# A nanobody against a bacterial translation elongation factor-like protein

The target is a translation elongation factor-like protein from bacteria: MKEQKPIGEVTHFYGHLGVAIVKFNKVVTVGTTLRFKGATTDFEETVGSMQYDHKSVEGAKKGQEVGLKVKQKAREGDLVFQV

The starting nanobody, numbered sequentially like the target, is: EVQLQASGGGLVQAGGSLRLSCAASGSFSGKYVMAWYRQSPGKERELVAKSIPSYAIYADSVKGRFTISNDAAKNTVDLQMNSLKPEDTAVYYCNAELVGYDDGDEIIETVWGQGTQVTVSS

The predicted pose of the binder on its target:
């Protein structure tokens, strides 16, 4: 399998709200398909909504922590890859 | 223990603005979900807005008019209310929910502040 470099990391997860907070190391836009991967995590999610500073945005900038609505459980420290 | 104190309510004409502030005191370790609720006479308390890092959730009736924000330096959560309508008249309560740090899945503790009255005249 090809080795991929992560494009972000989950810094917080709020399961009762279905929101993961992800710090991205590159530009990521709504509509991008992401893979969340960690010790207990492996799923793909297409970004349907994204917020930064409590406002809807169309994309994350490098270094931003953004909130993503997700349908599956992620954990702090999970790595995020672009599919 | 966390204690919450709400302030900033008052009487304002329709179309006006108010800014509510919720000051937290005590230990604030762990993850908290901060929120504003409101209750009109004879109605159930309803969610107005919730705030977590980077992400906010609003009731449909206030979207575009109200903005929730956190100020970590002041240890407050604020609610900026613009374009106020008479139907926004209510007692506003701030709320904090302690969430399990490792998983973030379960609410462990809930704290309510005292209410602050907002009255919007026509």
């Amino acid at each position: 399998m090809k080795e991929q470099k992560p494009i972000g990391e989950v810094t917080h997860f709020y399961g009762h709200l279905g929101v993961a907070i992800v710090k991205f190391n590159k530009v990521v836009t709504v509509g991008t398909t992401l893979r969340f991967k960690g010790a207990t995590t492996d799923f793909e999610e297409t970004v349907g909504s994204m917020q930064y500073d409590h406002k809807s945005v169309e994309g994350a900038k490098k270094g931003q922590e953004v909130g993503l609505k997700v349908k599956q459980k992620a954990r702090e420290g999970d790595l995020v890859f672009q599919v | 223990e966390v204690q919450l104190q709400a302030s900033g309510g008052g009487l304002v004409q329709a179309g006006g603005s108010l800014r509510l502030s919720c000051a937290a005191s005590g230990s604030f370790s762990g993850k908290y979900v901060m929120a504003w609720y409101r209750q009109s006479p004879g109605k159930e308390r309803e969610l107005v807005a919730k705030s977590i890092p980077s992400y906010a959730i609003y009731a449909d009736s206030v979207k575009g008019r109200f903005t929730i924000s956190n100020d970590a330096a002041k240890n407050t959560v604020d609610l900026q209310m613009n374009s106020l309508k008479p139907e926004d008249t209510a007692v506003y309560y701030c709320n904090a929910e302690l969430v399990g740090y490792d998983d973030g899945d379960e609410i462990i503790e809930t704290v309510w502040g005292q209410g602050t009255q907002v009255t919007v005249s026509s």

All structures and binding effects described here come from computation, not from measurement.

## CDR2 position 54 and the target backbone

Round 1 changes binder Ser54 to Asn and Ile108 to Val, and the result is predicted to bind more tightly. Ser54, in CDR2, hydrogen-bonds to the backbone of target His54 and Glu65 and rests against Val66. Asn keeps those bonds, adds one to the backbone of target Asp53, and trades Val66 for Tyr52. Binder Val33 also gains contact with target Leu17. Position 108 has no steady partner before or after, so the amide's extra bonding is the likelier cause, though it is not isolated. This design becomes the incumbent, on which further replacements are made.

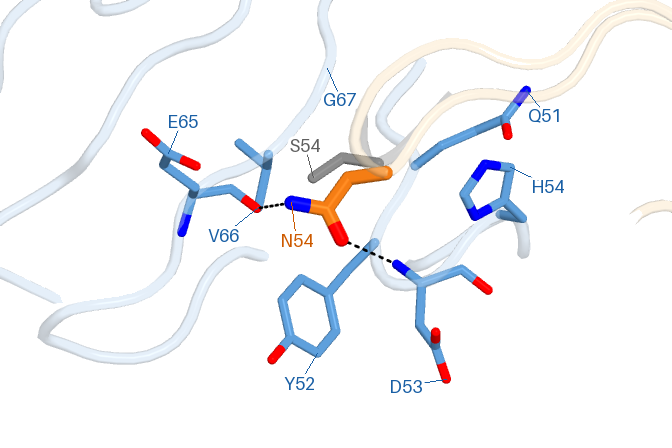
Ser54 to Asn, with the old side chain in gray, the new one in orange, and target residues including Tyr52, Asp53, His54 and Glu65 in blue. Here and below, any dashes link polar atoms that lie close in one sampled model; the discussion ignores those that don't recur across predictions.

Round 2 takes binder Asn54 to Asp, Asp103 to Tyr and Asp105 to Arg. Computed binding goes down sharply, and no reliable complex emerges. In the incumbent, both CDR3 aspartates form salt bridges with target Lys73, which neither Tyr nor Arg can reproduce. Asp54 would also bring a negative charge near target Asp53 and Glu65 while giving up the amide's hydrogen-bond donor. Any of these could contribute, and none is kept.

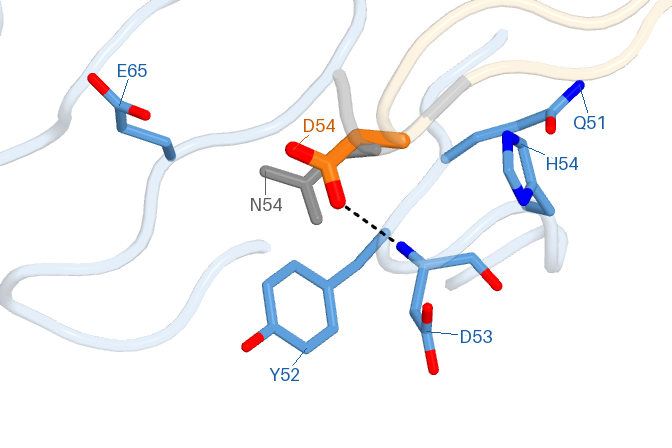
Asn54 to Asp beside target Tyr52, Asp53, His54 and Glu65.

In round 3, binder Val33 to Ile, Pro53 to Phe and Asn54 to Ser come out behind in the prediction. Phe53 reaches target His12, Ile21 and Glu65 but abandons proline's contact with Tyr14. Ile33 loses target Leu17, and Ser54 loses target Tyr52 and Asp53 while bonding to the Gly67 backbone. The new contacts apparently do not repay the lost ones, and the incumbent stays.

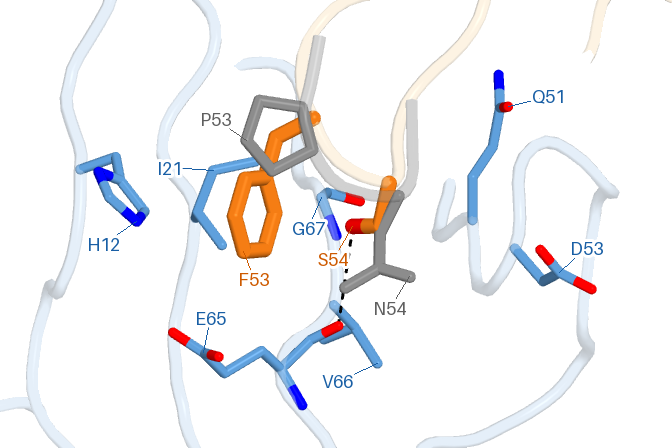
Asn54 to Ser and Pro53 to Phe among target His12, Ile21, Asp53, Glu65 and Gly67.

Round 4 pairs binder Val33 to Leu with Asn54 to Phe, which is expected to hurt greatly and is dropped. The ring lies against target Ile21, Tyr52 and Glu65, but it cannot make the amide's hydrogen bonds. Leu33 loses target Leu17, and two salt bridges disappear, from binder Lys31 to target Glu76 and from binder Asp105 to target Lys73. Such scattered losses suggest that the added bulk shifts the whole nanobody.

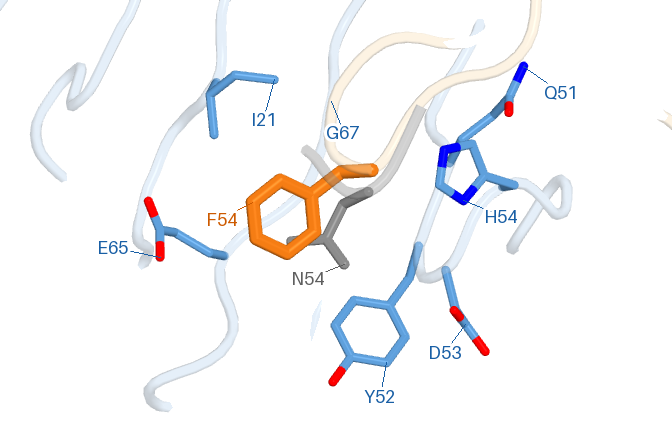
Asn54 to Phe with target Ile21, Tyr52, Asp53, His54 and Glu65.

## The surface around target Tyr14, His16 and Leu17

Round 5 changes binder Val33 to Ile and Asp102 to Glu, with a strongly negative predicted effect. Ile33 still touches target Tyr14 and Leu17, but Glu102 loses the salt bridge that Asp makes with target Arg75. Binder Lys31 also lets go of target Tyr14 and Glu76, and binder Asn54 loses its backbone bond to target His54. Each replacement adds only one carbon, which suggests a fit with little slack. Neither is kept.

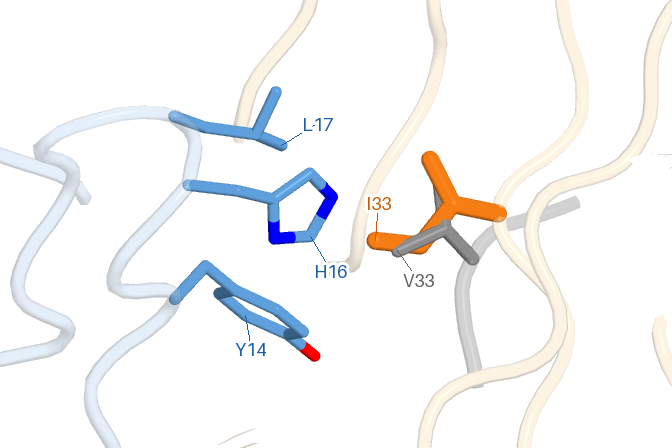
Val33 to Ile next to target Tyr14, His16 and Leu17.

With binder Ala56 to Gln and Gly104 to Ser, the round 6 design is predicted to bind far more weakly and is set aside. In the incumbent, Ala56 sits against target His54 and bonds through its backbone to Gln51, while the backbone of Gly104 bonds to target His16. Small residues let a main chain approach closely, so larger ones may obstruct it, but the variant's placement is too uncertain to tell.

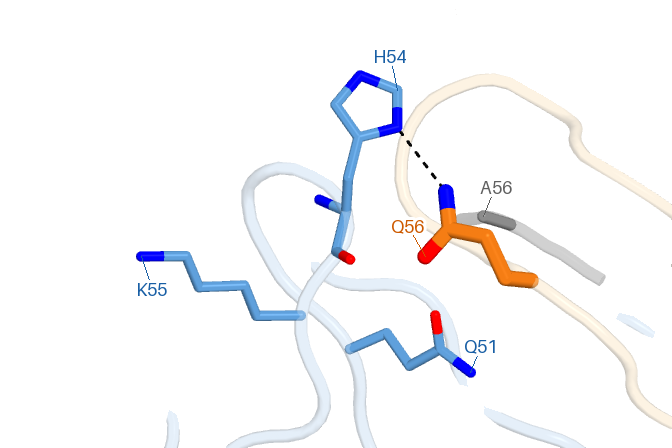
Ala56 to Gln near target Gln51, His54 and Lys55.

Round 7 combines binder Val33 to Phe, Tyr55 to His and Tyr101 to Ala. It falls far behind the incumbent in the prediction, with no dependable binding geometry. Tyr55 normally spreads across target Val19, Gln51, Gly67 and Lys69, a surface that the smaller His may cover poorly. Phe33 may crowd target Tyr14 and Leu17. Binder Tyr101 has no steady contact to lose at this stage.

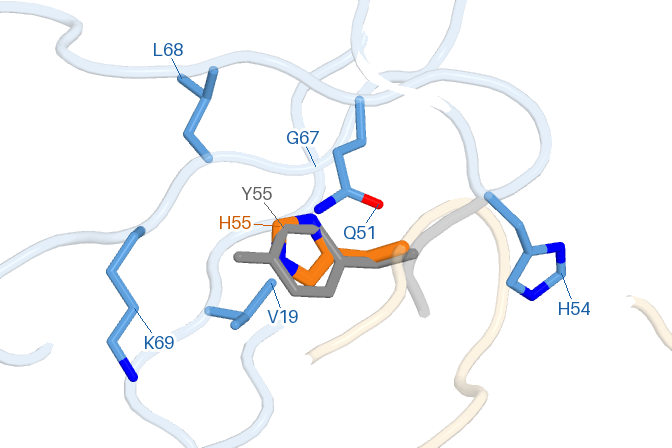
Tyr55 to His with target Val19, Gln51, Gly67 and Lys69.

Round 8 takes binder Ile52 to Ala and Gly104 to Val, and computed binding drops steeply. Ile52 nestles among target Tyr14, Leu17 and Val19, a hydrophobic patch that a lone methyl group could hardly fill. A branched Val104 could also distort the backbone that meets target His16. Both explanations are inferences, since the variant finds no settled position, and the incumbent stands.

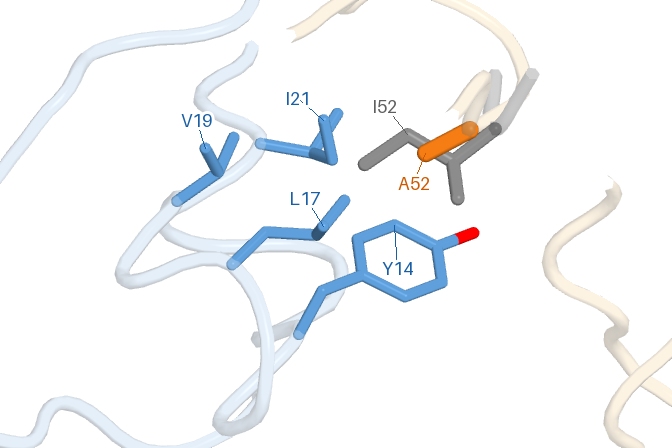
Ile52 to Ala facing target Tyr14, Leu17, Val19 and Ile21.

## Along the CDR2 loop

Binder Pro53 to Arg and Asn54 to Tyr, in round 9, are expected to hurt badly and are discarded. The complex cannot be modelled with confidence. Pro53 ordinarily lies against target Tyr14 and restricts the loop's shape, a role that flexible, charged Arg is unlikely to fill. Tyr54, like Phe before it, puts a large ring where an amide bonds to the target backbone.

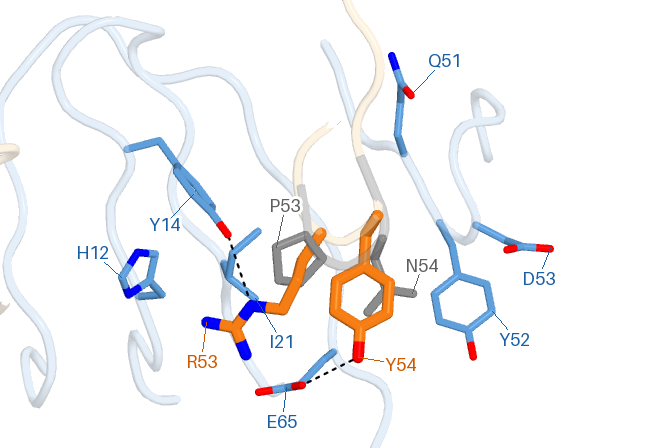
Asn54 to Tyr and Pro53 to Arg among target His12, Tyr14, Tyr52, Asp53 and Glu65.

Round 10 changes binder Ile52 to Gln and Asp105 to Trp. The predicted effect is strongly negative, and no trustworthy arrangement is found. Gln has roughly the bulk of Ile but would press a polar group against target Tyr14, Leu17 and Val19, probably shedding water for little return. Trp105 cannot keep the salt bridge to target Lys73. Neither replacement goes forward.

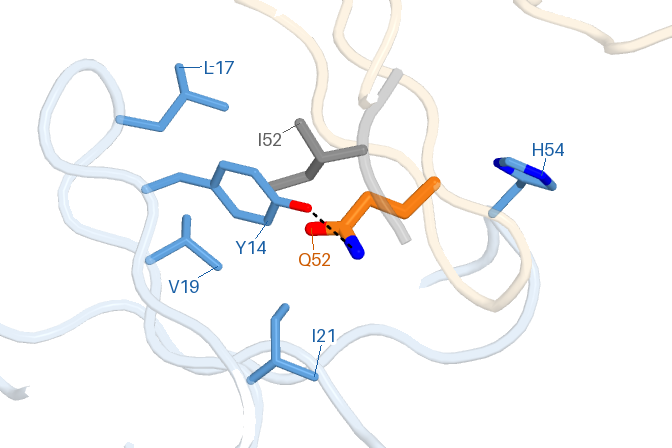
Ile52 to Gln with target Tyr14, Leu17, Val19 and His54.

In round 11, binder Lys50 to Asn, Asn54 to Gly and Asp102 to Glu give a design predicted to bind more weakly than the incumbent. Asn50 still touches target Leu17. Gly54 retains only the main-chain bond to target His54, and Glu102 again misses target Arg75. Binder Ile52 also slips off target Leu17, and binder Lys31 off target Tyr14. The nanobody remains docked, but its interface is thinner in several places.

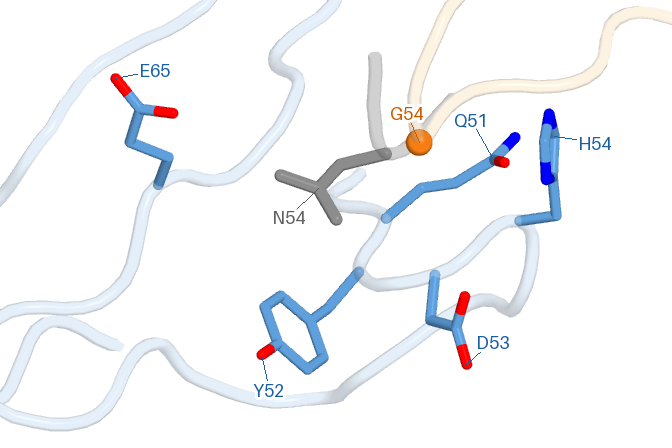
Asn54 to Gly beside target Tyr52, Asp53, His54 and Glu65.

Round 12 tries binder Val33 to His and Tyr55 to Thr. Computed binding goes far down, leaving the docking uncertain and the incumbent in place. His brings a larger, polar ring to valine's spot against target Tyr14 and Leu17. Thr is probably too short to span the surface from target Val19 to Lys69 as tyrosine does.

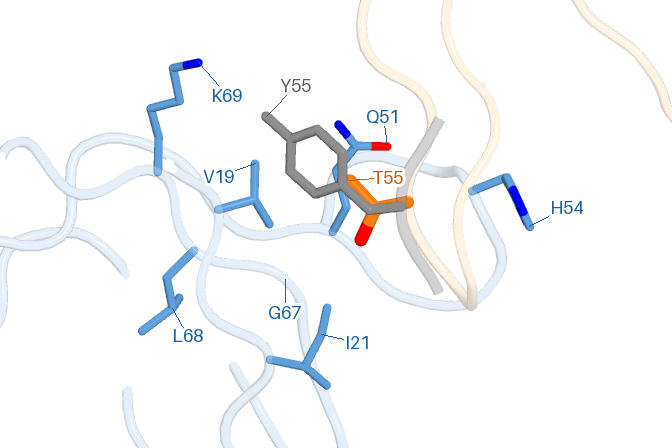
Tyr55 to Thr with target Val19, Gln51, Gly67 and Lys69.

## The CDR1 and CDR3 flanks

Round 13 takes binder Lys31 to Met and Ala56 to Asn, and comes out far behind in the prediction. Lys31 lays its chain along target Tyr14, bonds to the Phe13 backbone and forms a salt bridge with Glu76. Met could mimic the chain but not the charged tip. Asn56 enlarges a small residue that already touches target His54. No credible complex is available to separate these effects, and both replacements are dropped.

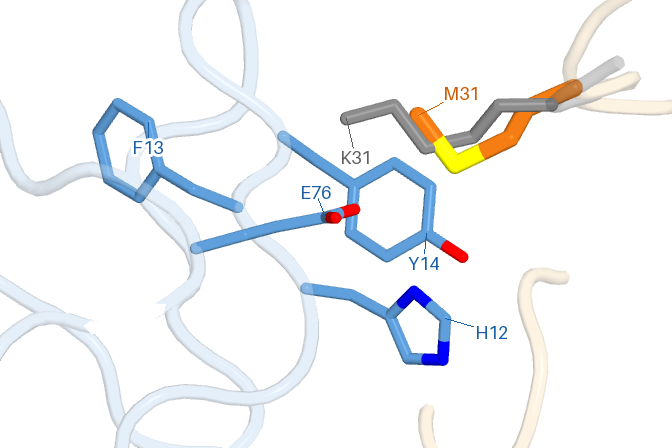
Lys31 to Met near target His12, Phe13, Tyr14 and Glu76.

For round 14, binder Val99 to Phe and Tyr101 to Ile, the predicted effect is large and negative. Val99 touches target His16, where a phenyl ring may not fit, while Tyr101 has no lasting partner on the target. The variant lacks a well-defined bound position, and the old contacts explain little of so large a loss. The incumbent is unchanged.

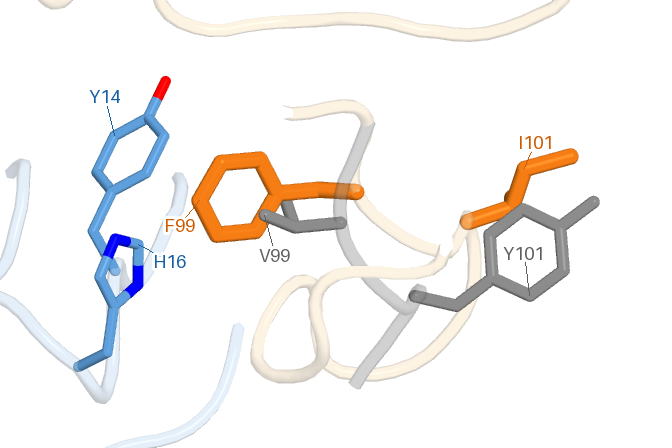
Val99 to Phe and Tyr101 to Ile with target Tyr14 and His16.

Round 15 changes binder Lys31 to Arg, Tyr55 to Phe and Val99 to Leu. The design is predicted to bind much more weakly and cannot be placed reliably, so it is rejected. Each replacement preserves a chemical class: a cation for target Glu76, a ring for target Val19 and Gly67, and an aliphatic group for target His16. Exact shape or the tyrosine hydroxyl may therefore matter, though the responsible change is unknown.

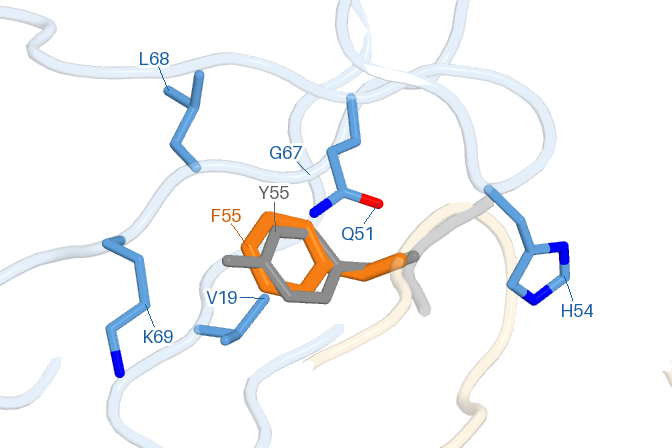
Tyr55 to Phe with target Val19, Gln51, Gly67 and Lys69.

## Target His54 and the rim of the interface

Round 16 changes binder Ser51 to Tyr, Asn54 to Gln and Glu109 to Arg. Computed binding goes up sharply. Ser51 offers target His54 only a hydrogen bond, whereas Tyr both bonds to it and lies against it. Gln54 keeps the contact with target Tyr52 and the bonds to the Asp53 and His54 backbone. It exchanges the Glu65 backbone bond for close contact with Glu65 and Val66, and its own backbone bonds further to target His54.

Position 109 makes no steady contact either way, and the salt bridge from binder Asp105 to target Lys73 is lost. A fuller fit around target His54 is thus the plausible gain, although no single replacement can claim it. All three enter the new incumbent.

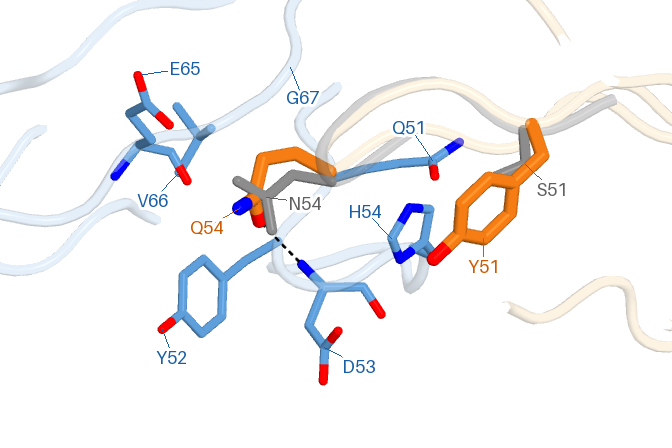
Asn54 to Gln and Ser51 to Tyr among target Tyr52, Asp53, His54, Glu65 and Val66.

In round 17, binder Tyr32 to Ile and Asp103 to Gly are expected to help. Tyr32 only grazes target Tyr14, and Ile has no steady contact. Asp103 by now has no regular partner, and Gly merely brushes target Arg75. These contacts do not explain the gain, which might instead reflect loop shape. Both replacements are carried forward.

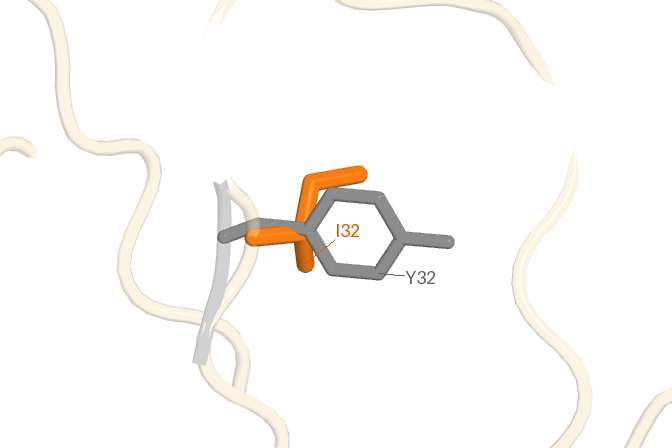
Tyr32 to Ile, with no target residue near enough to be drawn.

Round 18 takes binder Ile52 to Val, Gln54 to Gly and Val108 to Ile, and lands far behind the new incumbent in the prediction. Val52, one carbon smaller, keeps target Tyr14 but no longer reaches Leu17 or Val19. Gly54 is left with just a backbone bond to target His54, and binder Pro53 loses target Tyr14. Position 108 now touches target His16 as either Val or Ile, which points to the trimmed CDR2 side chains as the likelier cause.

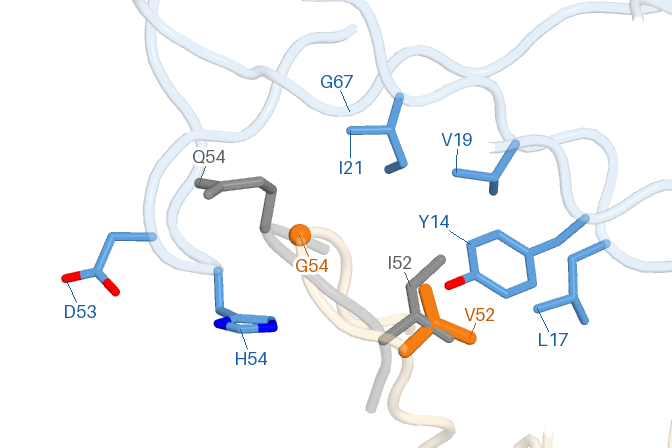
Gln54 to Gly and Ile52 to Val with target Tyr14, Leu17, Val19, Asp53 and His54.

Round 19 combines binder Lys31 to Arg, Tyr51 to Met and Ala56 to Leu, and computed binding falls a long way. Arg31 gains hydrogen bonds to target His12 and Tyr14 but gives up the Glu76 salt bridge. Met51 touches target His54 without bonding to it. Leu56 keeps alanine's contacts, yet nearby binder Gln54 loses target Tyr52, Glu65 and its main-chain pairing with His54, suggesting a displaced loop. None of the three is kept.

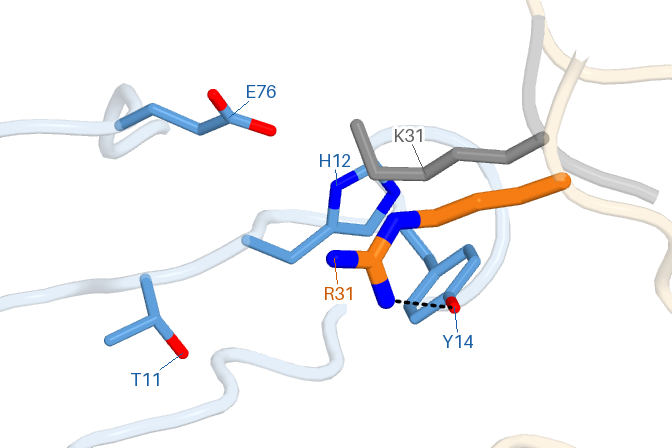
Lys31 to Arg near target Thr11, His12, Tyr14 and Glu76.

## The interface as a whole

The best design in the predictions is the incumbent from round 17, expected to bind far more tightly than the start. It carries Tyr32 to Ile, Ser51 to Tyr, Ser54 to Gln, Asp103 to Gly, Ile108 to Val and Glu109 to Arg.

Its sequence is: EVQLQASGGGLVQAGGSLRLSCAASGSFSGKIVMAWYRQSPGKERELVAKYIPQYAIYADSVKGRFTISNDAAKNTVDLQMNSLKPEDTAVYYCNAELVGYDGGDEIVRTVWGQGTQVTVSS

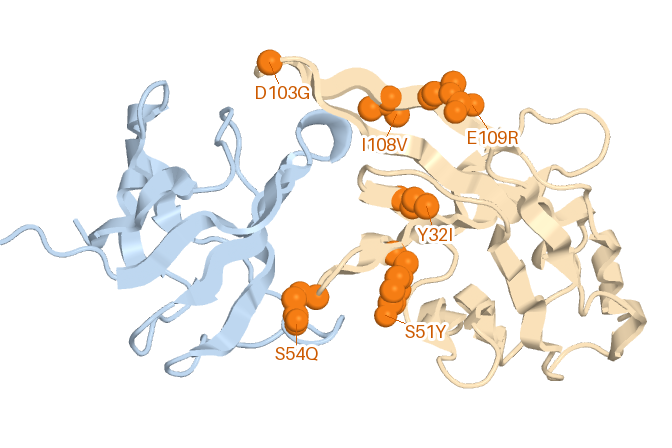
The whole final complex, with the target in pale blue, the binder in pale orange and the side chains that differ from the start as orange spheres.

The predictions favor an interface carried by CDR2, though every round mixes replacements and each single preference is an inference. At binder position 54 they favor a neutral amide that can bond to the target backbone, with Gln in the best design. At 51 they favor Tyr, which both touches and hydrogen-bonds to target His54. The hydrophobic patch of target Tyr14, Leu17 and Val19 is best served by binder Val33, Ile52 and Pro53, with Tyr55 covering the adjoining surface and a small Ala at 56.

On the flanks, the favored design pairs binder Lys31 with target Glu76. Its CDR3 meets target His16 through Glu97, Glu106 and Val108, and the target Phe13 backbone through Tyr101. The earlier salt bridges to target Lys73 and Arg75 are absent, so they appear dispensable in this setting.

The predictions argue against enlarging binder positions 33, 53, 56, 99 or 104, shortening Ile52 or making it polar, and putting a ring, an acid or Gly at 54. Even the closest substitutes for Lys31 and Tyr55 appear only in designs predicted to bind much more weakly.